# Editing a nanobody against Arabidopsis THO6

Our target is THO6 from Arabidopsis thaliana, a subunit of the THO complex, which helps export RNA from the nucleus. The site we are looking at is made mostly of loops. One long loop, rich in proline and glycine, carries a tryptophan, and acidic residues lie nearby. Our binder is a nanobody of 119 residues.

Here is the target sequence: MYGDATNWNEDEYRESILKEREIETRTVFRTAWAPPARISNPDAFVVASSDGTLAFHSLNSLVSQSASFGYSKGQDVMVAEPERVVRAHEGPAYDVKFYGEDEDALLLSCGDDGRVRGWKWREFAESDVSLHLKENHLKPLLELINPQHKGPWGALSPMPEINAMSVDPQSGSVFTAAGDSCAYCWDVESGKIKMTFKGHSDYLHTVVSRSSASQILTGSEDGTARIWDCKTGKCVKVIGSQDKKSRLRVSSMALDGSESWLVCGQGKNLALWNLPASECVQTIPIPAHVQDVMFDEKQILTVGAEPLLRRFDLNGALLSQIHCAPCSVFSISLHPAGVVAVGGYGGIVDVISQFGSHLCTFRSSSL

And here is the starting nanobody: DVQLVESGGGLVQAGGSLRLSCAASGFTFSRYAMYWGRQAPGKGREWVSSISYSGSRTYYASSVKGRFTISRDNAKNTLYLQMNNLKPEDTALYYCARWKSGDYEFDYWGQGTQVTVSS

Modelled complex:
């Protein structure tokens, strides 16, 4: 024990308290499971946070850290050391996606600074990088920059934020949902915009690619979802109403594996669409605002402004409900083995087994 | 119902400083990018500065860069413009304005506050 009061430094103590507060006041906006490592079972995932960082974590390392966590410290959630962390953005990092498969994939992130940045996943996660390189010195391989707009009187807009990304595995295109009410299709190699999708009257929350039809779908604060033809950039369908009394932002969307079923999170509802029939076939009421949705085969996973992960069938029957450590949850990520990571308010991530048990709960240490 | 009320203008000698404030009400301030503009006597409106909704990004007209600082306090619903090393050509009515993202246009602005810089 080395707790000599004469060695106590007031400035160091103040800095430790400020850092603890910064960790506890963060929000995790997105988690994403990494592609399988060459040899090991899938255990790696990335956390994108409101402080603009991306943090790589390993379940094996989290279990090891959890085993040494001391309950007598009075801490309610373990603070975990990431395998690697980078400052990807000035301002929040809102989304992460992998471009490509295997360890040759790019790790892409987008954020409040209006940029997409990308790293080779192998280099980001490489175990033969020096043990001293937990800090951010790895430079991005790729940068896509949103267009900045001119207004009246020579005004220059702030760089529009990028709230979400989608990668179309067939075409290799990257799509972004932006704060300027547009979505963009990017040529990753040149860093240039190939197509602009303009028609929404407010910023976009989400974008989903529909490879089978050469389409993307966008969800907006304006209360509508739109379906776009990727070849022409034209809107082919508008879903929802812009009526102010009935306007419900479209916060999240997901397609099932067949790309025939669409679920939209709108306010306190899940709206289920059959796209070939152009029909809304089900509306499922949710007690809290929906913040993320996804399909697990023909089942719907959802999280929102409550500490719950809910699962429904296509008929709207509640199949399960799991308590989550974040009091408000912004991200679901499902690994093919059925393991789920959720992240949200307080910088908290929960990792939940395919059977609903909590494998670990933690806050990521920041830079 | 949207209101933007500027204050802090006045008469100041060249080389002096002023801090303008813009009190916002009737909308969720933290969701909007905000702007300062000005209009000198007998001239059209001119952009001065912009700030992103979070405050993380700021932009300045070349005529004021290095002298003016835009900031915001989202907890107080207030936009600020710190103006240093003022020049007679800075004399104008200063407005704050709210950006409308879908139209690349301002949808609301205040009555303005007068800044007069004497030689």
């Amino acid at each position: 024990m080395y707790g000599d009061a004469t060695n106590w430094n007031e400035d160091e103590y103040r800095e430790s308290i400020l850092k603890e507060r910064e960790i506890e006041t963060r929000t995790v906006f997105r988690t994403a499971w990494a592609p399988p490592a060459r040899i090991s079972n899938p255990d790696a995932f990335v956390v994108a946070s409101s402080d603009g960082t991306l943090a790589f974590h390993s379940l094996n390392s989290l279990v090891s850290q959890s085993a040494s966590f001391g309950y007598s410290k009075g801490q309610d959630v373990m603070v975990a050391e990431p395998e690697r962390v980078v400052r990807a953005h000035e301002g929040p990092a809102y989304d992460v996606k992998f471009y490509g498969e295997d360890e040759d994939a790019l790790l892409l992130s987008c954020g409040d600074d209006g940029r997409v940045r990308g790293w080779k996943w192998r280099e980001f996660a490489e175990s033969d990088v020096s043990l001293h390189l937990k800090e951010n010195h790895l430079k991005p391989l790729l940068e896509l920059i949103n267009p900045q707009h001119k207004g009246p009187w020579g005004a220059l807009s702030p760089m529009p934020e990028i709230n979400a990304m989608s990668v179309d595995p067939q075409s290799g295109s990257v799509f972004t949902a932006a704060g300027d009410s547009c979505a963009y299709c990017w040529d990753v190699e040149s860093g240039k915009i190939k197509m602009t999708f303009k028609g929404h009257s407010d910023y976009l929350h989400t974008v989903v690619s529909r490879s089978s039809a050469s389409q993307i779908l966008t969800g907006s604060e304006d209360g509508t979802a739109r379906i776009w033809d990727c070849k022409t950039g034209k809107c082919v369908k508008v879903i929802g109403s812009q009526d102010k009394k009935s306007r419900l932002r479209v916060s999240s969307m997901a397609l099932d594996g067949s790309e025939s079923w669409l679920v939209c999170g709108q306010g306190k509802n899940l709206a289920l669409w059959n796209l070939p029939a152009s029909e809304c076939v089900q509306t499922i009421p949710i007690p809290a605002h929906v913040q993320d949705v996804m399909f697990d085969e023909k089942q719907i996973l959802t999280v929102g402004a409550e500490p719950l992960l809910r699962r429904f069938d296509l008929n709207g029957a509640l199949l399960s409900q799991i308590h989550c450590a974040p009091c408000s949850v912004f991200s679901i990520s499902l690994h093919p083995a059925g393991v789920v990571a959720v992240g949200g308010y307080g910088g908290i991530v929960d990792v939940i087994s395919q059977f609903g048990s909590h494998l670990c709960t933690f806050r990521s240490s920041s830079l | 119902d949207v209101q933007l009320v500027e204050s802090g203008g006045g008469l100041v000698q060249a080389g002096g400083s002023l801090r303008l404030s813009c009190a916002a009400s009737g909308f969720t301030f933290s969701r909007y990018a905000m702007y300062w503009g000005r209009q000198a006597p007998g001239k059209g409106r001119e952009w001065v500065s912009s700030i992103s909704y979070s405050g993380s990004r700021t932009y300045y007209a070349s005529s004021v860069k290095g002298r003016f600082t835009i900031s915001r306090d989202n907890a107080k619903n207030t936009l600020y413009l710190q103006m240093n090393n003022l020049k007679p050509e800075d004399t104008a009515l200063y407005y704050c304005a709210r950006w409308k993202s879908g139209d690349y246009e301002f949808d609301y602005w205040g009555q303005g506050t007068q800044v007069t810089v004497s030689s």

Every structure and binding effect you meet here comes from computation alone, with nothing measured. Residues are numbered sequentially along each chain, not by an antibody scheme. Each trial is made on, and compared with, the best design so far, which we'll call the parent sequence.

## Trial 1: R31N/Y59D/W99T

If you make R31N/Y59D/W99T in this binder, predicted binding goes far down. The variant cannot be placed reliably on the target, so we can only ask what it gives up. R31 in CDR1 forms a salt bridge with target E221, Y59 in CDR2 rests against target P158 and hydrogen-bonds to the M159 backbone, and W99 in CDR3 covers target G151 and S157. Losing those aromatic rings probably hurts, but we cannot single out one edit. We keep the starting design.

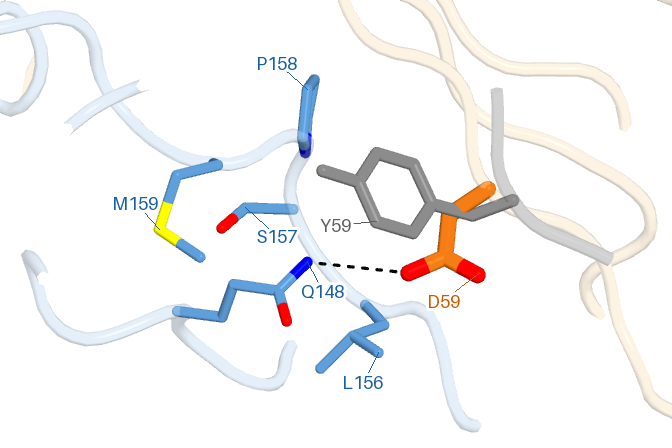
Y59D beside target Q148 and L156 to M159, with the old side chain gray, the new one orange and the target's residues blue. Each close-up shows one of several predicted models, with close polar atoms joined by dashes; a bond that most other predictions lack is treated as absent in the text.

## Trial 2: A33L/Y35N/Y59Q

As a result of A33L/Y35N/Y59Q, predicted affinity decreases. L33 meets target P158 as the alanine does. But N35 loses the tyrosine's hold on target A155, L156 and P158, and Q59 only grazes the loop, without the bond to target M159. Small amides seem poor substitutes for broad rings here, and the parent sequence stands.

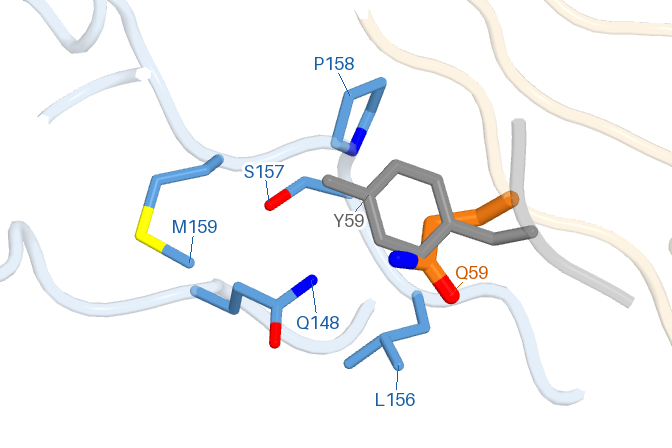
Y59Q beside target Q148 and L156 to M159.

## Trial 3: S50G/R98K/K100R

What S50G/R98K/K100R does to modelled binding is leave it about as is. Glycine gives up the serine's hydrogen bond to the target's L156 backbone and its contact with P158. Meanwhile, binder W47 gains a bond to the target's G154 backbone, and binder W99 reaches target P152 and P158, which may compensate. Positions 98 and 100 have no lasting contact before or after. These edits are not kept.

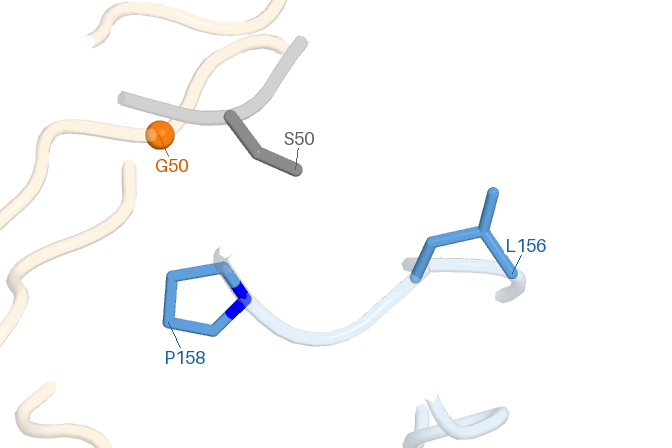
S50G with target L156 and P158.

## Trial 4: A33T/S50G

A33T/S50G, within the binding region, is predicted to disfavor binding. G50 again loses the serine's contacts, while T33 still touches target P158. Since S50G is tolerated in the previous trial, we might suspect threonine's branched, polar side chain, though the contacts show no clear penalty. We stay with the starting design.

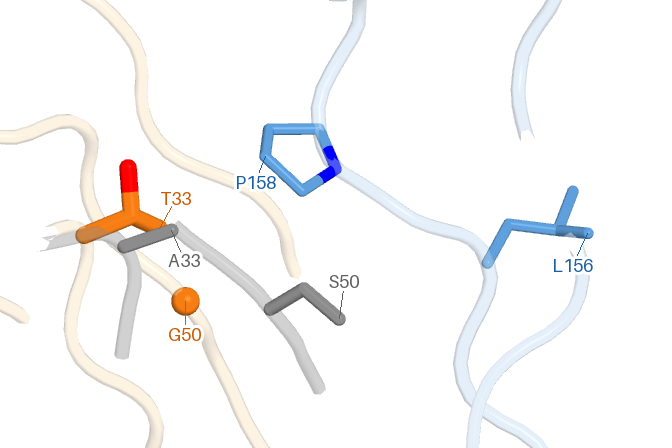
A33T/S50G with target L156 and P158.

## Trial 5: S30E/S50G/S54K

If you make S30E/S50G/S54K, computed binding goes up. Position 54 trades a hydrogen bond to target D112 for one to target Y94, and neither E30 nor G50 holds the target. Elsewhere, binder W99 gains contact with target P158, and framework W109 with target W153. Lysine's reach or a closer fit of the tryptophans could explain the gain. This becomes the parent sequence.

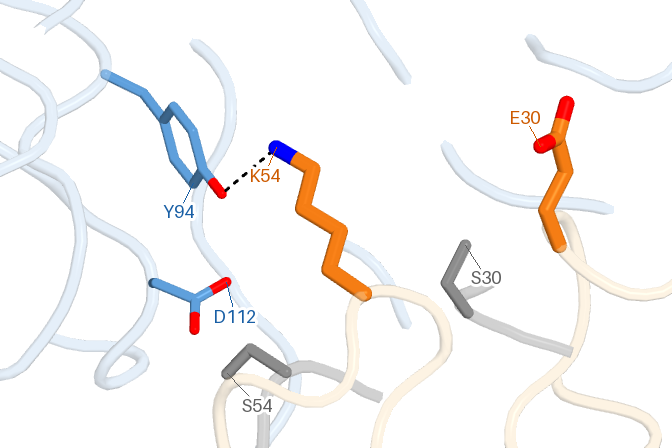
S54K and S30E with target Y94 and D112.

## Trial 6: Y32M/A33I/Y53M/W99N

As a result of Y32M/A33I/Y53M/W99N, expected affinity decreases sharply, and there is no trustworthy structure to inspect. In the parent sequence, Y32 and A33 touch little or nothing, but Y53 hydrogen-bonds to target E161, and W99 spreads over target G151, P152, S157 and P158. Replacing W99 again accompanies a collapse, which suggests its large ring matters, although other edits cloud both cases. We discard the set.

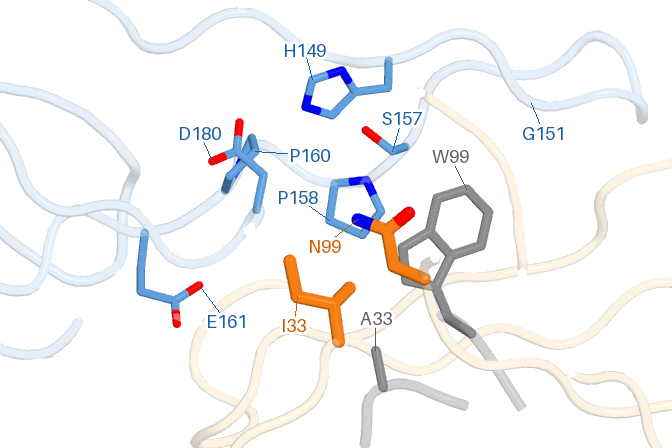
W99N and A33I with target residues including G151, S157, P158 and E161.

## Trial 7: A33M/K54F/Y104W/E105W

What A33M/K54F/Y104W/E105W does to predicted binding is weaken it greatly. Again the complex is too uncertain to read. Phenylalanine cannot supply K54's hydrogen bond to target Y94, and the tryptophans replace Y104, which bonds to target H149, and E105, which brushes target P152. So much added bulk may not fit. The parent sequence is unchanged.

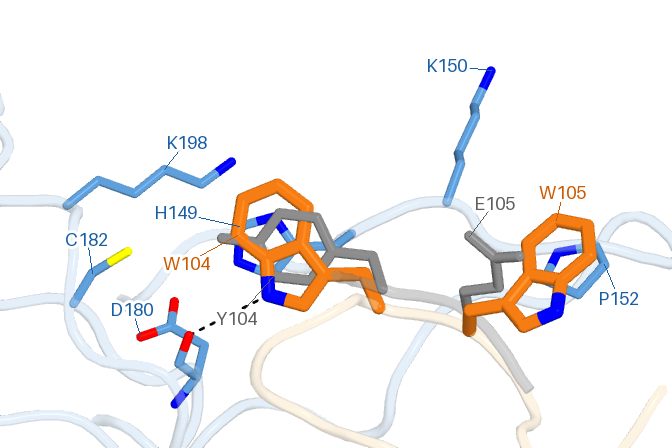
Y104W/E105W with target residues including H149, K150 and P152.

## Trial 8: E30S/K54S/S62D/K100S/S101K

E30S/K54S/S62D/K100S/S101K slightly favors binding in the prediction. Look at position 101: serine hydrogen-bonds to target S181, whereas lysine lies against target D202 and forms a salt bridge with it. That charge pairing may outweigh losing K54's bond to target Y94. S30, D62 and S100 have no stable partner on the target. We carry all five edits forward, returning positions 30 and 54 to serine.

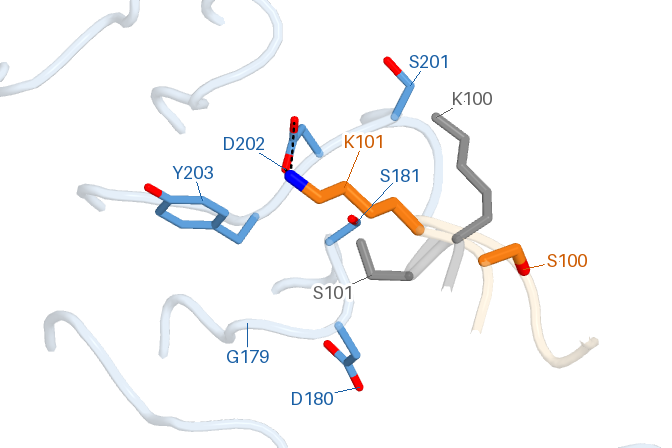
K100S/S101K with target residues including S181, S201 and D202.

## Trial 9: A33H

If you make A33H alone, predicted binding goes down. Histidine keeps the contact with target P158, but binder W99 loses target P152 and P158, and new contacts near the target's N terminus do not make up the difference. Perhaps, in this background, histidine disturbs how the loop sits against the tryptophan. We keep alanine.

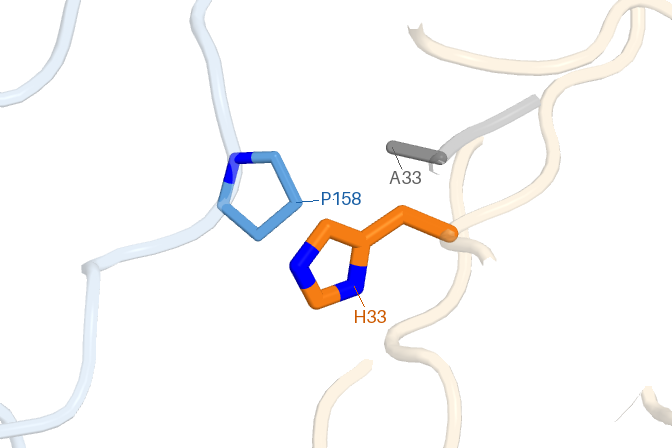
A33H beside target P158.

## Trial 10: A33Y

With A33Y, modelled affinity roughly holds. Tyrosine also meets target P158, so size alone cannot explain the histidine result. Binder Y95 and W109 let go of target W153, and W99 of target P158, while binder S30 and R31 pick up target D11. These changes may cancel, and the edit is not kept.

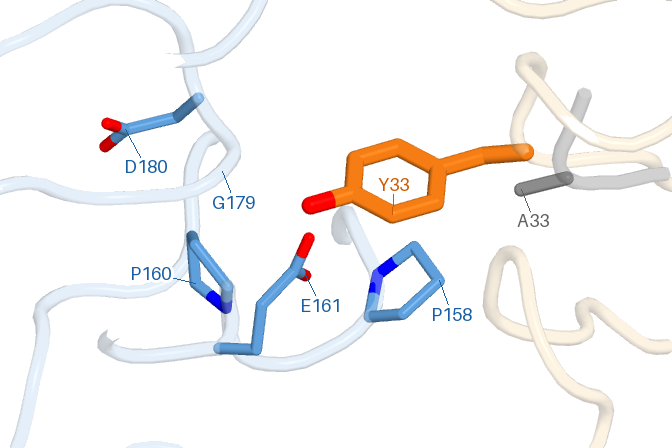
A33Y with target P158, P160, E161, G179 and D180.

## Trial 11: R31Y/A33H/S52K

What R31Y/A33H/S52K does to computed binding is strengthen it slightly. Where S52 has no firm contact, K52 forms salt bridges with target D112 and E161 and hydrogen-bonds to the backbones of target D112 and M159. A long, positive side chain suits this acidic patch. Y31 gives up the salt bridge to target E221, and H33 stays against target P158. Because A33H alone is unfavorable, lysine is the likeliest source of the gain, though it is not tested by itself. All three edits enter the parent sequence.

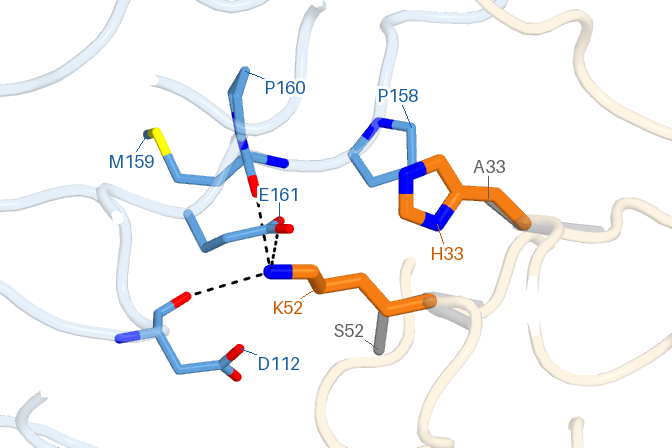
S52K and A33H with target D112 and P158 to E161.

## Trial 12: Y31R/K101H/F106Y

Y31R/K101H/F106Y, within the binding loops, disfavors predicted binding. R31 makes salt bridges with target D202 and E221, and Y106 keeps the phenylalanine's contacts with target P152 and W153. But H101 offers target D202 a hydrogen bond in place of a salt bridge, and binder K52 loses its links to target M159 and E161. Those losses plausibly outweigh what arginine adds. We leave these edits behind.

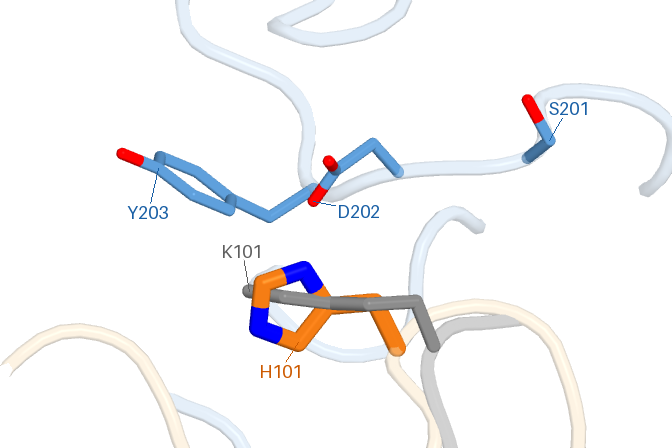
K101H with target S201, D202 and Y203.

## Trial 13: S54R/K101R

If you make S54R/K101R, expected binding goes down slightly. R54 gains a salt bridge with target D112, but R101 leaves target D202 to lie against Y203, and binder K52 loses its bridge to target E161. Notice that preserving a charge does not guarantee preserving its partner: lysine's shape may suit position 101 better. The parent sequence stays.

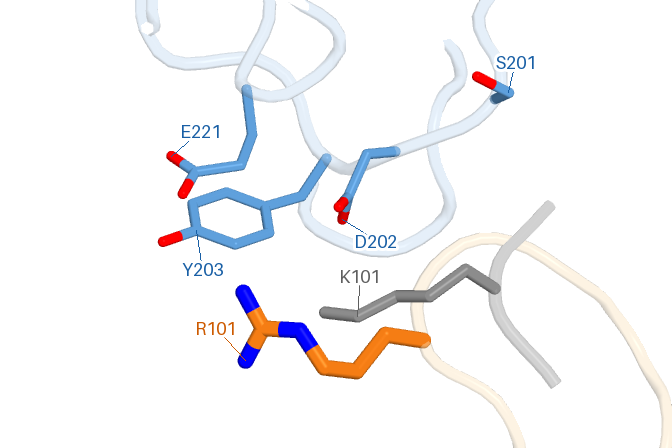
K101R with target S201, D202, Y203 and E221.

## Trial 14: S30D/R57H

After S30D/R57H, predicted affinity more or less holds. H57 retains arginine's bond to the target's E90 backbone and its contacts with E90 and D113, while position 30 stays out of the interface. Binder Y53 and S54 gain hydrogen bonds, perhaps offsetting the lost salt bridge between binder K101 and target D202. Neither edit goes forward.

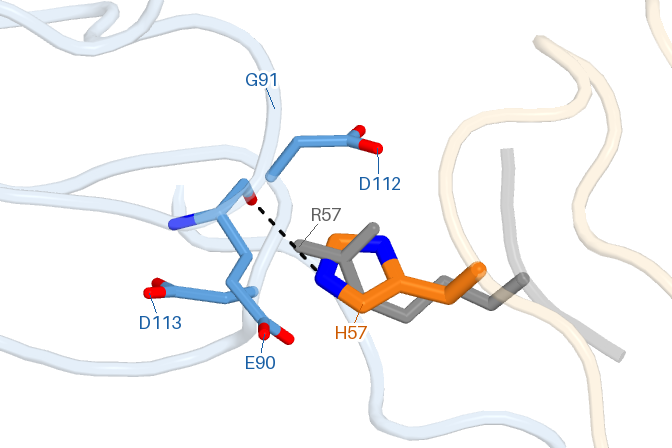
R57H with target E90, G91, D112 and D113.

## Trial 15: S54R/E105T

What S54R/E105T does to modelled binding is strengthen it. This time R54 hydrogen-bonds to target Y94, where the serine has no regular partner. T105 touches target P152 just as glutamate does, so contacts say little about that edit, though shedding a negative charge may help at an acidic site. Unlike in trial 13, the binder's K52 and K101 keep their salt bridges. We cannot divide the credit, and both edits join the parent sequence.

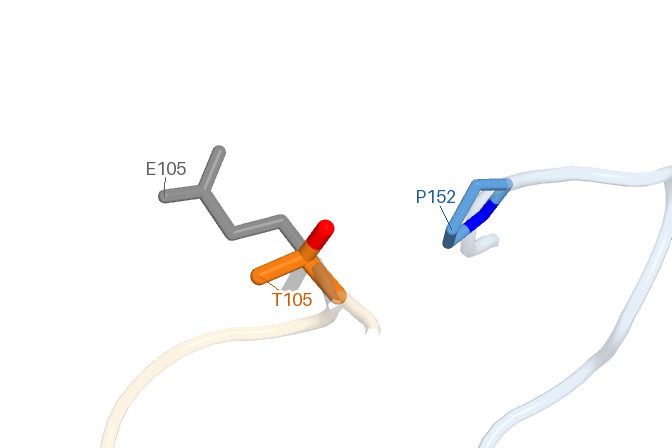
E105T beside target P152.

## Trial 16: H33Y/Y35W

H33Y/Y35W, within CDR1, is predicted to strongly disfavor binding. Y33 adds a hydrogen bond to target E161, and W35 still lies along the loop, but without tyrosine's bond to the target's L156 backbone. Binder W47, R57 and Y95 also lose contacts, with target G154, E90 and W153 respectively. Tyrosine at 33 is tolerated in an earlier background, so the larger ring at 35 is the likelier culprit. We keep neither.

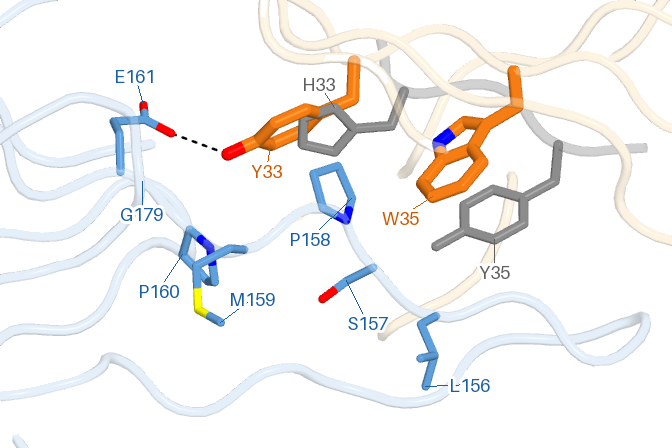
H33Y/Y35W with target L156 to E161 and G179.

## Trial 17: G26E/Y31R/R54S

If you make G26E/Y31R/R54S, computed binding stays about where it is. S54 drops the bond to target Y94, and binder K52 loses contact with target P158 and M159. In exchange, R31 forms a salt bridge with target E221, bonds to target Y203 and touches the target's N-terminal stretch, none of which Y31 does. Position 26 stays clear of the target. It looks like an even trade, and the parent sequence remains.

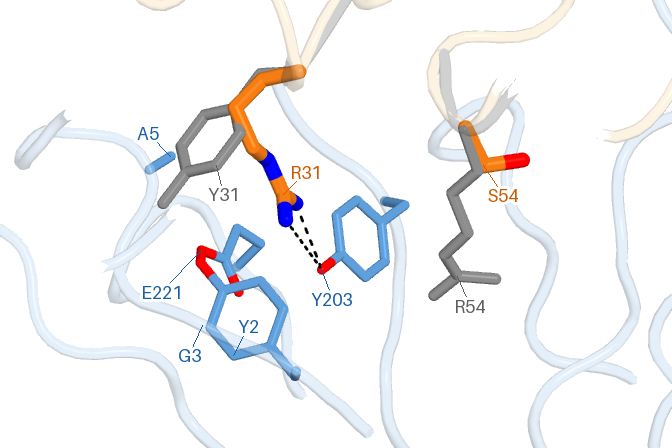
Y31R/R54S, with the old binder laid onto the new pose, beside target Y2, G3, A5, Y203 and E221.

## Trial 18: Y35V/A97M/G102Y

As a result of Y35V/A97M/G102Y, predicted affinity decreases steeply. V35 loses the tyrosine's contacts with target A155, L156 and P158. M97 still meets target W153 and Y102 leans on target S201, but the binder shifts, and its R57 and K101 lose contacts with their acidic partners. Removing Y35 is a likely cause, though the added bulk in CDR3 may contribute. These edits are dropped.

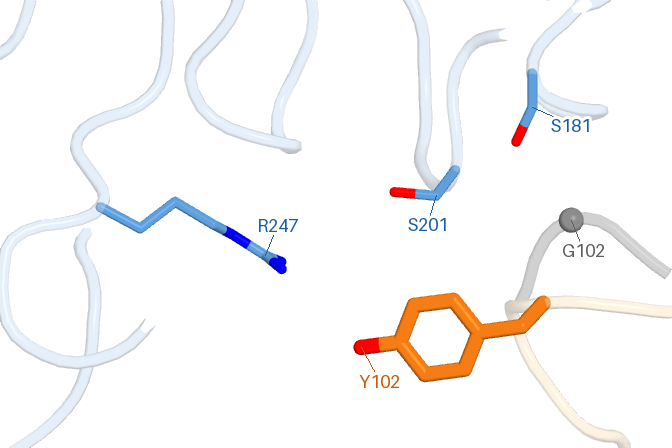
G102Y with target S181, S201 and R247.

## The edits carried forward: R31Y/A33H/S50G/S52K/S54R/S62D/K100S/S101K/E105T

The best design overall comes from trial 15. It is predicted to bind far better than the start, with moderate confidence in the modelled interface.

Here is its sequence: DVQLVESGGGLVQAGGSLRLSCAASGFTFSYYHMYWGRQAPGKGREWVSGIKYRGSRTYYADSVKGRFTISRDNAKNTLYLQMNNLKPEDTALYYCARWSKGDYTFDYWGQGTQVTVSS

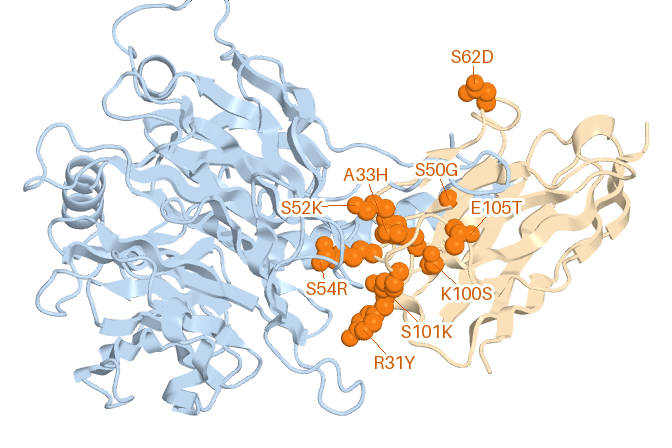
The whole final complex, with the target pale blue, the binder pale orange and side chains that differ from the start as orange spheres.

So what does this target want? The predictions favor an aromatic cradle for its loop from H149 to M159. Binder Y35 and Y59 flank target P158 and hydrogen-bond to the loop's backbone, W99 covers target G151 and S157, and binder W47, Y95, F106 and W109 gather around target W153.

Around that cradle, they favor long, positive side chains on the binder: K52 toward target E161, K101 toward target D202, and possibly arginine or lysine at 54 toward target Y94. Binder position 57 appears to accept arginine or histidine, while the best choice at 31 and 33 seems to depend on the neighbors.

What the predictions argue against is replacing binder Y35, Y59 or W99. Every variant that does so fares worse, though always alongside other edits. Be wary, too, of adding several bulky residues at once, or of swapping K101 for histidine or arginine, neither of which keeps its modelled salt bridge.